The starting design is a 77-residue minibinder that rests mainly on its second helix against an EthD domain-containing protein from Alphaproteobacteria. Every structure and outcome here is computed, and none is measured.

Target sequence: MATAVLIVRARLTNMADRQQFDSWYSTEHLPNGVRLYHAQRAWRCWSRTNPLVHIALYEFASVEEADAILDSSALATQMADFDRVWGTGITRTREVVEVAEELYSPA

Starting binder sequence: HEYDVEELMAAIADRIRAFREAIAGIIERYRLGLAGDPEGFTEEQFREQVAEEKEAFREDMQLLQRLRARAQRRAQQ

Modelled complex:
């Protein structure tokens, strides 16, 4: 089984928005995405090299499931919710990656 | 939620307006950078931001147009 991840990258235009964006994504957008996309799990990150960059990751059991999100009304709904709250100032891009290998460090 | 043709046509129009506004904002940030504003964009930042917005616009429009085509087919049934 090859899991896949939908990666959603957003670049904020204003550091002043970061706290509200962080709270909103945690309480609303990520949970809604997990539910609407039927993702197995999700997590989100702030970039350490560009503190304006936020990355959300949604894991799926297959590439087919992840690719289907890119063509779905669920994605359109999440886009509309994002745009309703944040307007035109935060550009997002998306990529589906297939997990080729997953290794864990010994504890 | 399944979107109908009218909703999708409105979403397409809104996305085109948003694209124009986003590009205008990026251009303004570049102009500020040329004028010495520390919050303005360098040439590299300007090129990156335009490329990102174009990519996002292309992806969003492809999705919305595909959804509109599906909604049109449903309406014919």
């Amino acid at each position: 089984m090859a899991t896949a991840v939908l990666i959603v990258r957003a670049r904020l235009t204003n550091m002043a928005d970061r706290q509200q964006f962080d709270s909103w994504y945690s309480t609303e957008h990520l949970p809604n995405g997990v539910r609407l996309y039927h993702a197995q799990r999700a997590w989100r990150c702030w970039s350490r090299t560009n503190p304006l960059v936020h990355i959300a990751l949604y894991e799926f059991a297959s590439v087919e499931e992840a690719d289907a999100i890119l063509d779905s009304s669920a994605l359109a709904t999440q886009m509309a919710d994002f745009d309703r709250v944040w307007g035109t100032g935060i550009t997002r891009t998306r990529e589906v990656v297939e997990v080729a290998e997953e290794l864990y460090s010994p504890a | 939620h399944e979107y109908d043709v009218e909703e999708l046509m409105a979403a397409i129009a809104d996305r085109i307006r948003a694209f124009r506004e986003a590009i205008a904002g990026i251009i303004e940030r570049y102009r500020l950078g040329l004028a010495g504003d520390p919050e303005g964009f360098t040439e590299e930042q300007f090129r990156e931001q335009v490329a990102e917005e174009k990519e996002a616009f292309r992806e969003d429009m492809q999705l919305l147009q595909r959804l509109r085509a599906r909604a049109q087919r449903r309406a014919q049934q």

Along binder helix 2, E52, E53 and E55 meet the target's strands, D60 reaches both strand and helix, and L63, L67 and R70 lie along the mostly helical target stretch from D71 to M79. Binder helix 1 sets A18 and E21 against target loop residue T88, while binder Y3 touches target S73 and T77.

Each variant is compared with the parent sequence, the best design so far. Only improvements are carried forward.

## D60W

Problem: Binder D60, in helix 2, touches target M79 and forms a salt bridge with R94. What happens to predicted binding if we go with D60W?

Solution: It gets weaker. Tryptophan lies against target A76, M79 and A80 and hydrogen-bonds to D83. That apparently cannot repay the lost salt bridges, both to target R94 and between binder E52 and target R9.

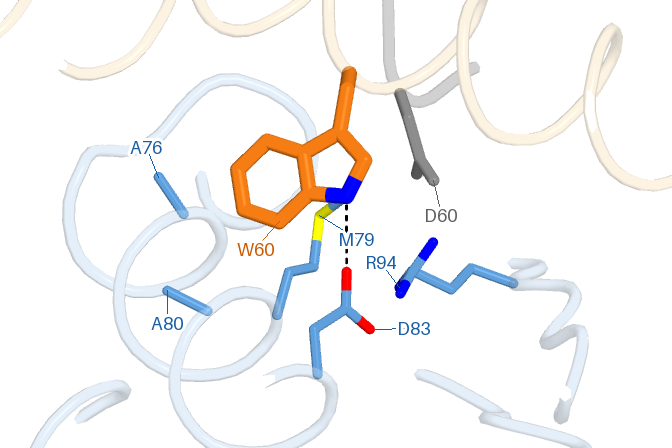
D60W, with the old side chain gray, the new one orange, and target A76, M79, A80, D83 and R94 blue. Here and below, any dashes link polar atoms that lie close in one sampled model; the discussion ignores those that don't recur across predictions.

## R70Y

Problem: Binder R70, late in helix 2, holds target D71 through a salt bridge and a hydrogen bond to its backbone. If we make R70Y, do we lose predicted affinity?

Solution: Yes, it falls sharply, and no reliable pose emerges. Tyrosine lacks the positive charge that probably secures this end of the helix.

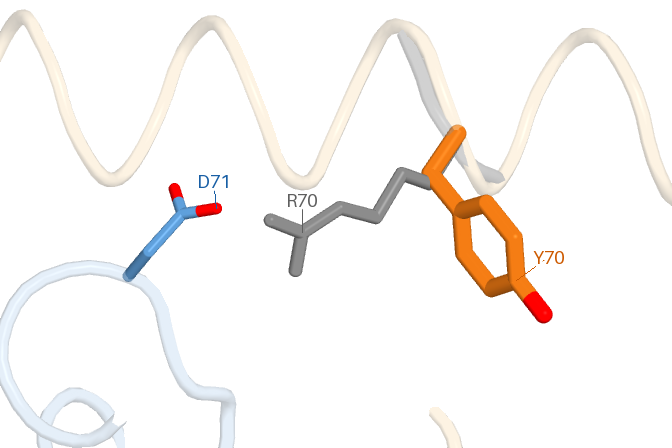
R70Y laid onto the parent's pose, beside target D71.

## E52Y

Problem: Binder E52, in helix 2, forms salt bridges with target strand residues R9 and R11. Is the E52Y variant predicted to hold the target more tightly?

Solution: Seemingly not; its modelled grip loosens greatly, and its placement is uncertain. A neutral ring is probably a poor substitute for a carboxylate beside these arginines.

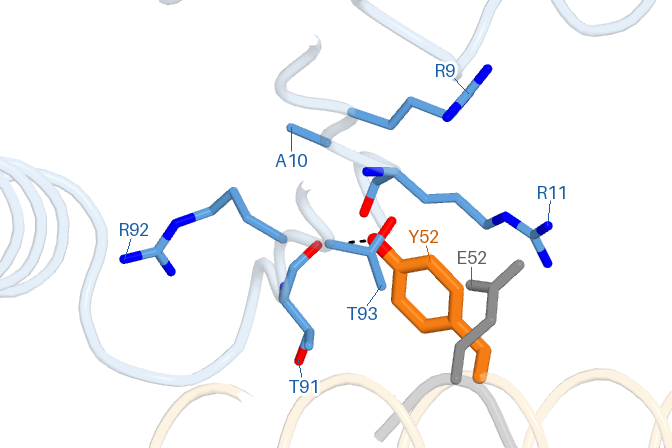
E52Y with target R9, R11, T91 and their neighbours.

## E55D+E59D+L63Q

Problem: In binder helix 2, E55 rests on target T93, E59 grazes T93 and R94, and L63 nestles among target D71, S72, L75, A76 and M79. Does E55D+E59D+L63Q weaken or strengthen the predicted association?

Solution: It weakens it greatly, leaving no trustworthy pose. Polar glutamine in leucine's largely hydrophobic site is a plausible cause, but the shortened acids may contribute.

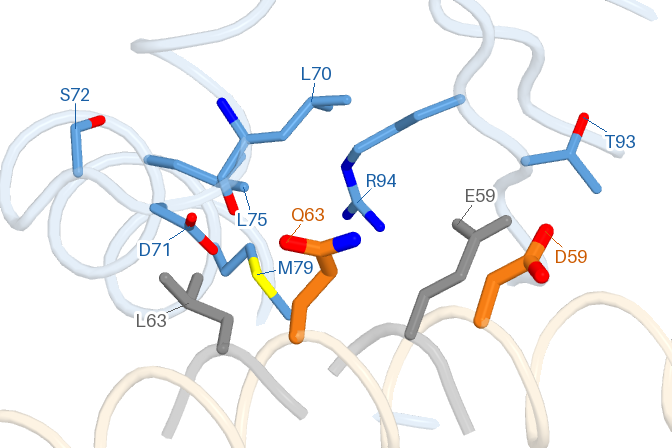
L63Q and E59D with target residues including L75, M79, T93 and R94.

## L67Y

Problem: Binder L67, in helix 2, sits against target S72 and S73. Could you tell me whether L67Y improves predicted affinity?

Solution: No, it drops steeply, and the binder cannot be placed with confidence. The ring may be too bulky for this spot, where a target loop enters a helix.

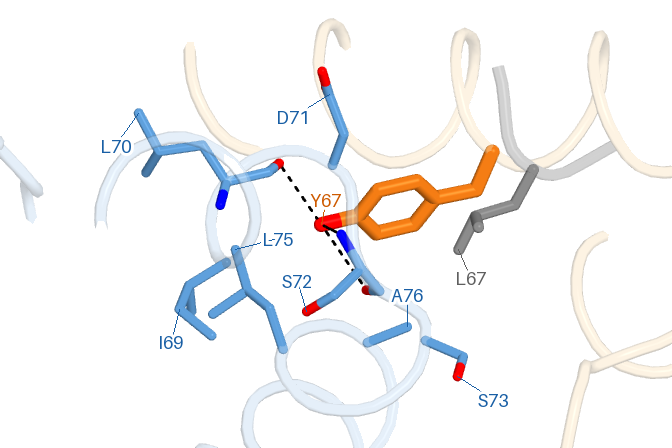
L67Y with target S72, S73 and surrounding residues.

## E52N

Problem: Binder E52 pairs its charge with target R9 and R11. What happens to computed binding if we go with E52N?

Solution: It gets much weaker. Asparagine only brushes target R11 and T91, and binder L63 loses target S72. Polarity alone seems insufficient without glutamate's charge and reach.

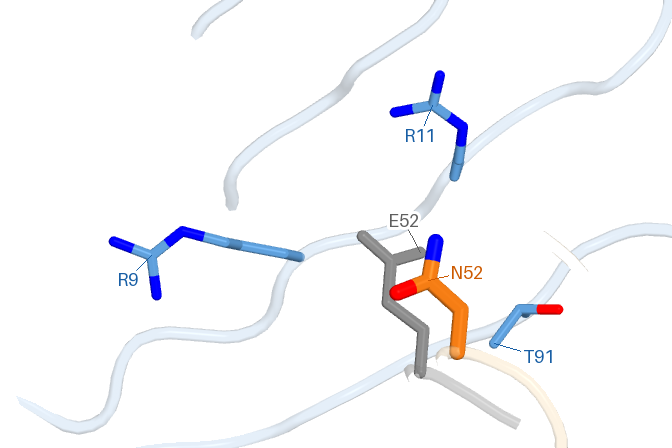
E52N with target R9, R11 and T91.

## E48N+E53Q+E59D

Problem: In binder helix 2, E48 skims target R11, E53 hydrogen-bonds to T91, and E59 grazes T93 and R94. If we make E48N+E53Q+E59D, do we lose predicted affinity?

Solution: Yes, it falls. Binder Q53 keeps the hydrogen bond and leans on target T91, N48 has no lasting contact, and D59 only skims R94. Less negative charge near an arginine-rich surface may matter, though no substitution is isolated.

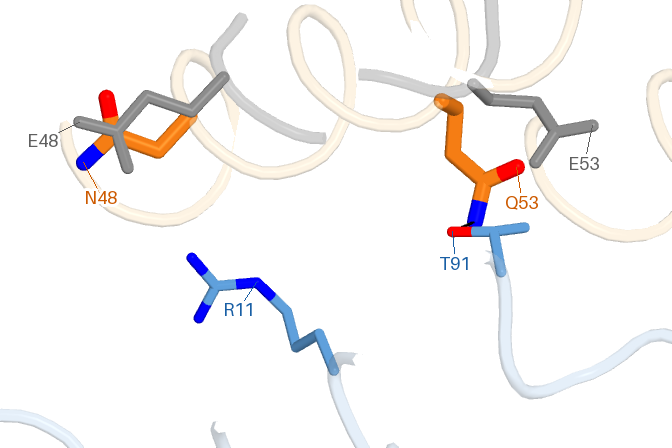
E53Q and E48N with target R11 and T91.

## A11M

Problem: Binder A11, in helix 1, makes no consistent target contact. Does the A11M variant hold on more tightly in the prediction?

Solution: Seemingly yes, and A11M joins the parent sequence. Methionine reaches target A76, probably adding hydrophobic packing across a gap alanine cannot span. Elsewhere, binder Q49 gains a hydrogen bond to target R11, while binder E55 leaves T93.

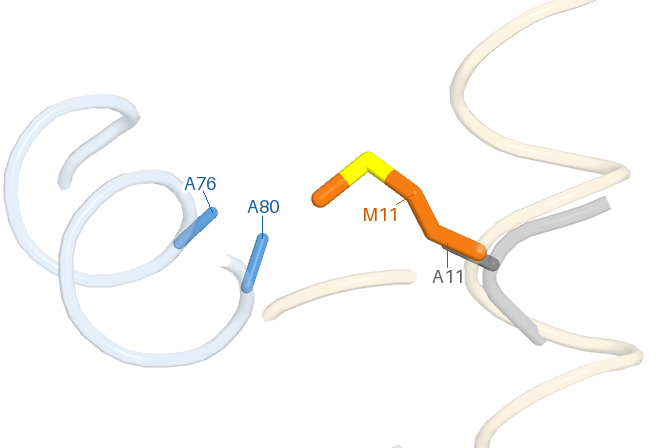
A11M with target A76 and A80.

## M11E

Problem: Binder M11 now rests on target helix residue A76. Does M11E weaken or strengthen the modelled association?

Solution: It weakens it greatly. Glutamate finds no stable partner, and binder H1 loses its backbone hydrogen bond to target S73, although binder E55 and E59 gain strand contacts. A charge probably suits the nonpolar surface of target A76 poorly.

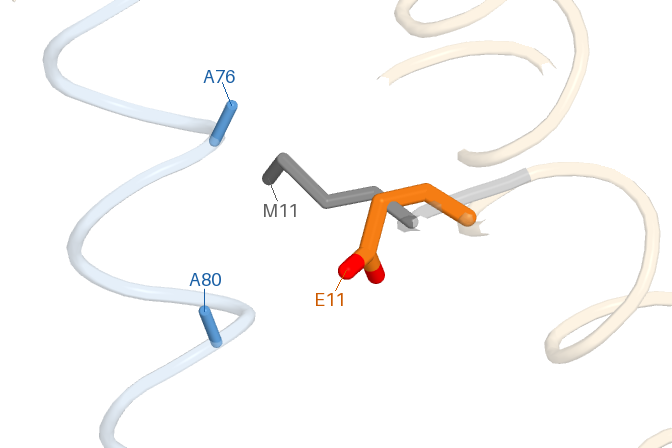
M11E with target A76 and A80.

## R29L+E52N+D60Q

Problem: Binder R29, in helix 1, brushes target T13. Binder E52 pairs with target R9 and R11 and touches T91, while binder D60 meets M79 and R94. Can you tell me whether R29L+E52N+D60Q improves predicted affinity?

Solution: No, it drops sharply. Binder L29 makes no steady contact, while N52 and Q60 trade their salt bridges for hydrogen bonds to target T91 and D83, respectively. New salt bridges elsewhere apparently do not compensate. The result fits E52N alone, though the other substitutions may add to it.

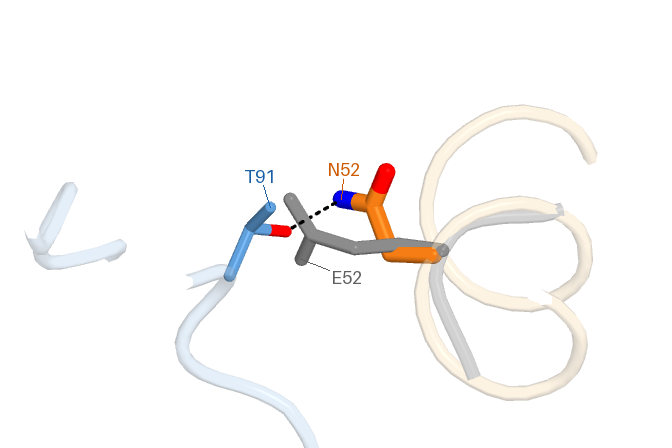
E52N beside target T91, with the old binder laid onto the new pose.

## E28Q

Problem: Binder E28, in helix 1, has no regular partner on the target. What happens to predicted binding with E28Q?

Solution: Nothing really; it's roughly unchanged, so the parent sequence keeps E28. Glutamine also stays clear of the target, which probably explains the tolerance.

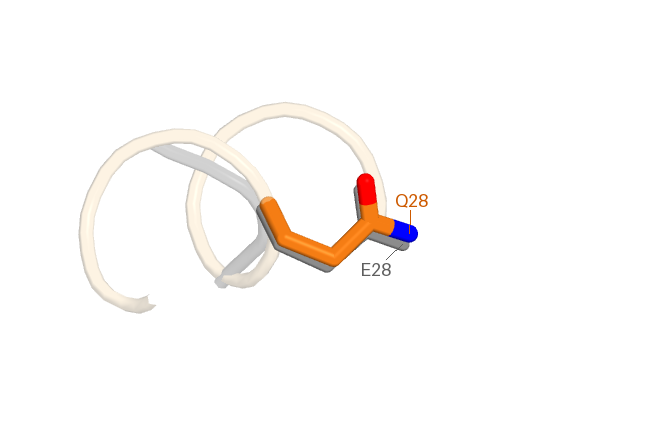
E28Q, with no target residue near enough to draw.

## E59Q

Problem: Binder E59, in helix 2, only just reaches target R94. If we make E59Q, do we lose predicted affinity?

Solution: No, we gain it, and E59Q is carried forward. Glutamine lies against target T93 and R94 and hydrogen-bonds to the R94 backbone. Its amide can both donate and accept hydrogen bonds, which may suit exposed strand backbone. Binder L64 also picks up target M79, while binder H1 and M11 ease away from S73 and A76.

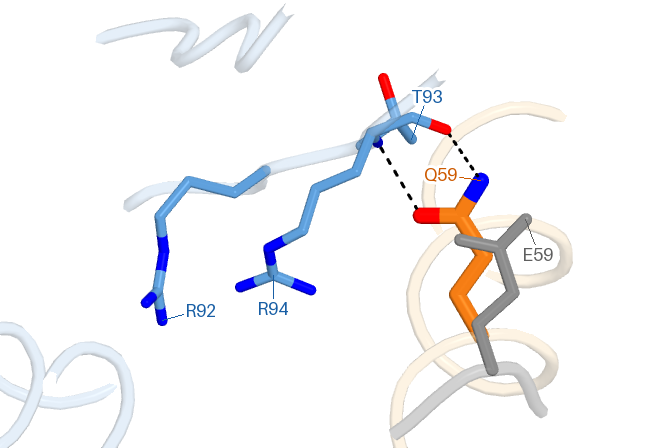
E59Q with target R92, T93 and R94.

## H1Q+Q49Y+E53F

Problem: The binder's terminal H1 grazes target S73. In helix 2, Q49 touches and hydrogen-bonds to target R11, and E53 hydrogen-bonds to T91. Is H1Q+Q49Y+E53F expected to hold on more tightly?

Solution: Seemingly not; its modelled grip stays similar, and the parent sequence stands. Binder Q1 bonds through its backbone to target S73, Y49 keeps R11 and adds T13 and the L12 backbone, and F53 covers target G89, I90 and T91. These gains may be offset as binder R15 nears the like-charged target R92 and binder A18 loses T88.

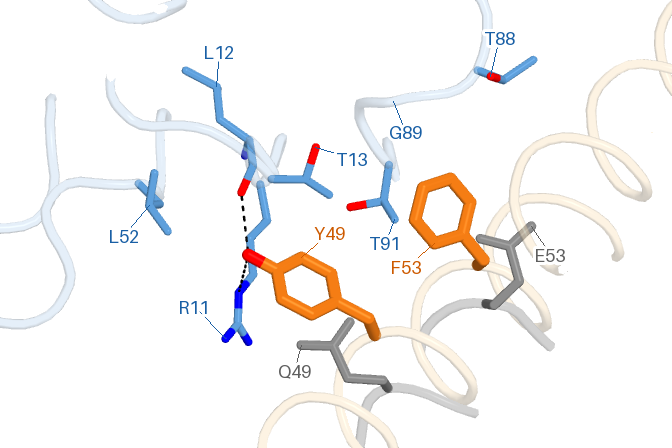
Q49Y and E53F with target residues including R11, L12, T13, G89 and T91.

## E52P

Problem: Binder E52 bridges target R9 and R11 and rests on T91. Does E52P weaken or strengthen the predicted association?

Solution: It weakens it severely, with no dependable pose. Proline removes the charge, as tyrosine and asparagine do, and may also distort helix 2.

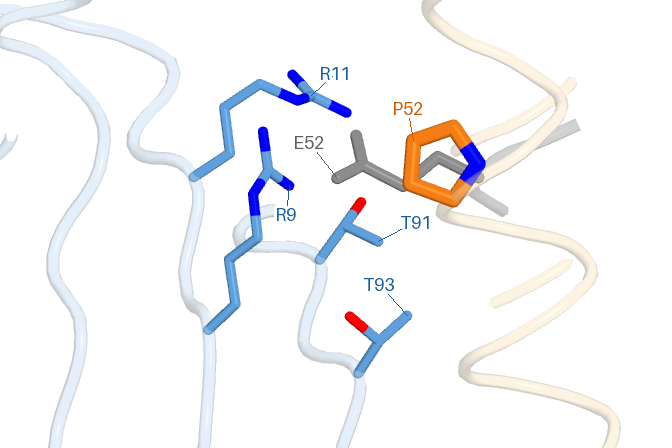
E52P laid onto the parent's pose, with target R9, R11, T91 and T93.

## Q59Y

Problem: Binder Q59 lies along target T93 and R94, bonding to the latter's backbone. Would you tell me whether Q59Y improves computed affinity?

Solution: No, it drops. Tyrosine makes no sustained target contact, and contacts around binder helix 1 reshuffle. The rigid ring probably cannot reproduce glutamine's fit against the strand.

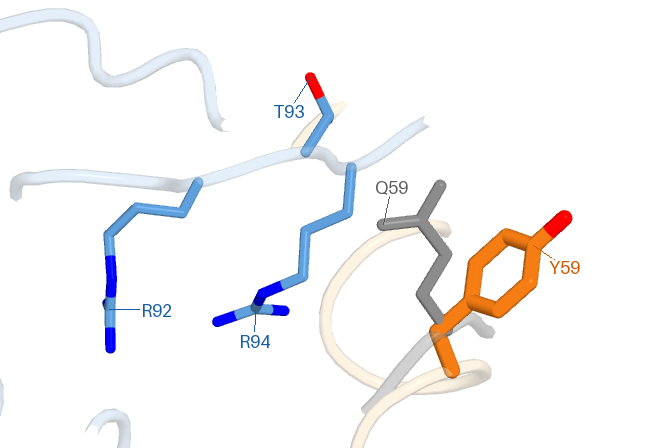
Q59Y with target R92, T93 and R94.

## H1L+M11I+L67Q

Problem: Binder H1 and M11 lightly touch target S73 and A76, respectively, while binder L67 sits on S72 and S73. What happens to predicted binding if we go with H1L+M11I+L67Q?

Solution: It gets much weaker. Binder L1 and I11 have no lasting contacts, Q67 merely skims target S72 and A76, and binder Y3 loses S73, A76 and T77. Packing in this region seems to unravel, though no single substitution can be blamed.

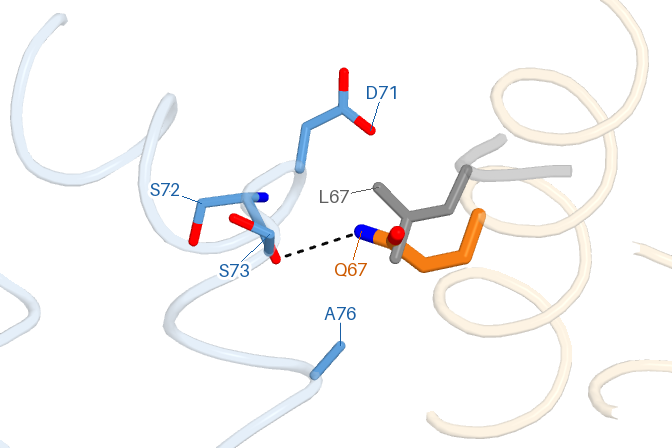
L67Q with target D71, S72, S73 and A76.

## A56I

Problem: Binder A56, in helix 2, faces target T91, R92 and T93 with only faint contact. If we make A56I, do we lose predicted affinity?

Solution: Yes, it falls a long way. Isoleucine presses on target R92 and T93, but binder Q59 loses its packing against R94. The branched side chain may prop the helix away from the strand, so added contact need not mean a better fit.

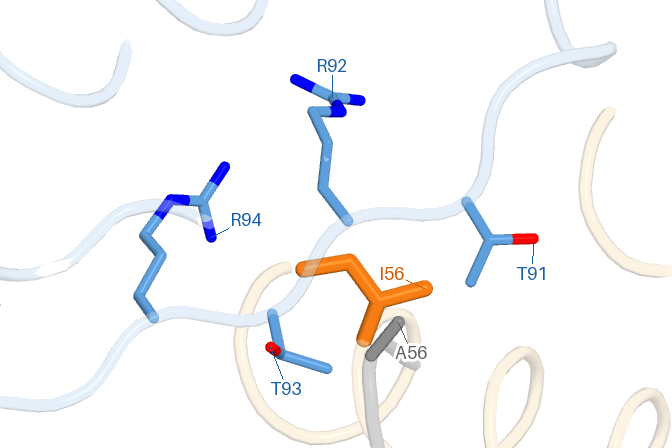
A56I with target T91, R92, T93 and R94.

## M9D+A18L+F41I

Problem: Binder A18, in helix 1, touches target T88, while binder M9, in the same helix, and F41, in a loop, have no steady target contact. Does M9D+A18L+F41I hold on more tightly in the prediction?

Solution: Seemingly yes, and all three enter the parent sequence. Binder L18 spreads across target D83, G87 and T88, and binder H1, M11 and E21 regain contacts. D9 and I41 remain off the interface, so leucine's broader packing is a plausible explanation, but it is not tested alone.

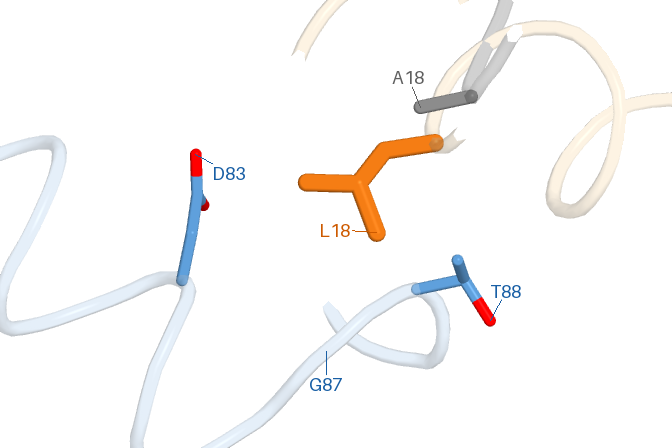
A18L with target D83, G87 and T88.

## D4T+R31L+E55L

Problem: Binder D4, in the opening loop, and R31, in helix 1, lack consistent target contacts, while E55 rests on target T93. Does D4T+R31L+E55L weaken or strengthen the modelled association?

Solution: It does neither to any clear degree, so the parent sequence stays. Binder L55 still meets target T93, and T4 and L31 remain unengaged. That contact apparently does not need a charge.

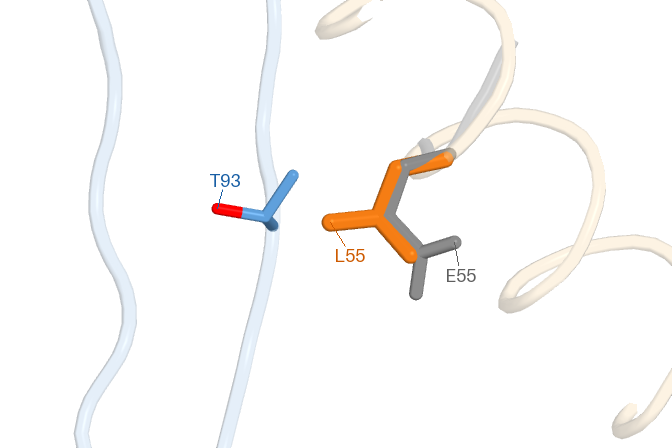
E55L with target T93.

## What this target wants

The best design carries M9D+A11M+A18L+F41I+E59Q. It ranks far above the start, with a confidently predicted interface.

Best binder sequence: HEYDVEELDAMIADRIRLFREAIAGIIERYRLGLAGDPEGITEEQFREQVAEEKEAFRQDMQLLQRLRARAQRRAQQ

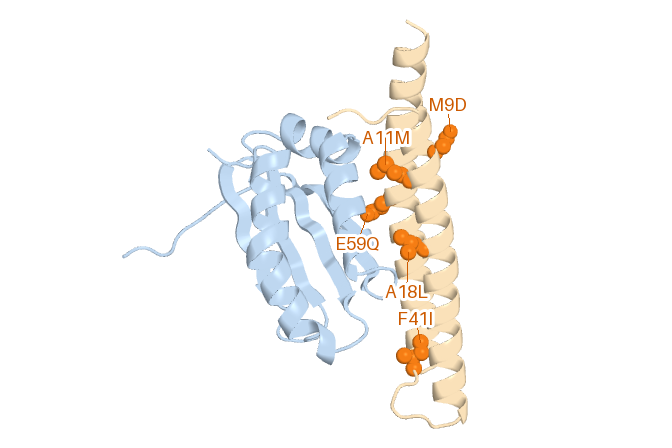
The whole complex, with the target pale blue, the binder pale orange, and side chains that differ from the start as orange spheres.

The predictions favor charge pairs spread along binder helix 2: E52 with target R9 and R11, D60 with target R94, and R70 with target D71. The case is strongest for E52, where every replacement tried fares much worse.

Facing the target's strands, they favor a small residue at binder position 56 and glutamine at 59, while 49, 53 and 55 appear more forgiving. Against the target's helical stretch, they favor methionine at binder position 11 and leucines at 63 and 67, with another leucine at 18 beside target T88. The evidence for 18 and 63 comes only from combined substitutions.

The predictions argue against removing the salt bridges, enlarging binder A56 to isoleucine, putting aromatic rings at 59, 60 or 67, or placing an acid at 11.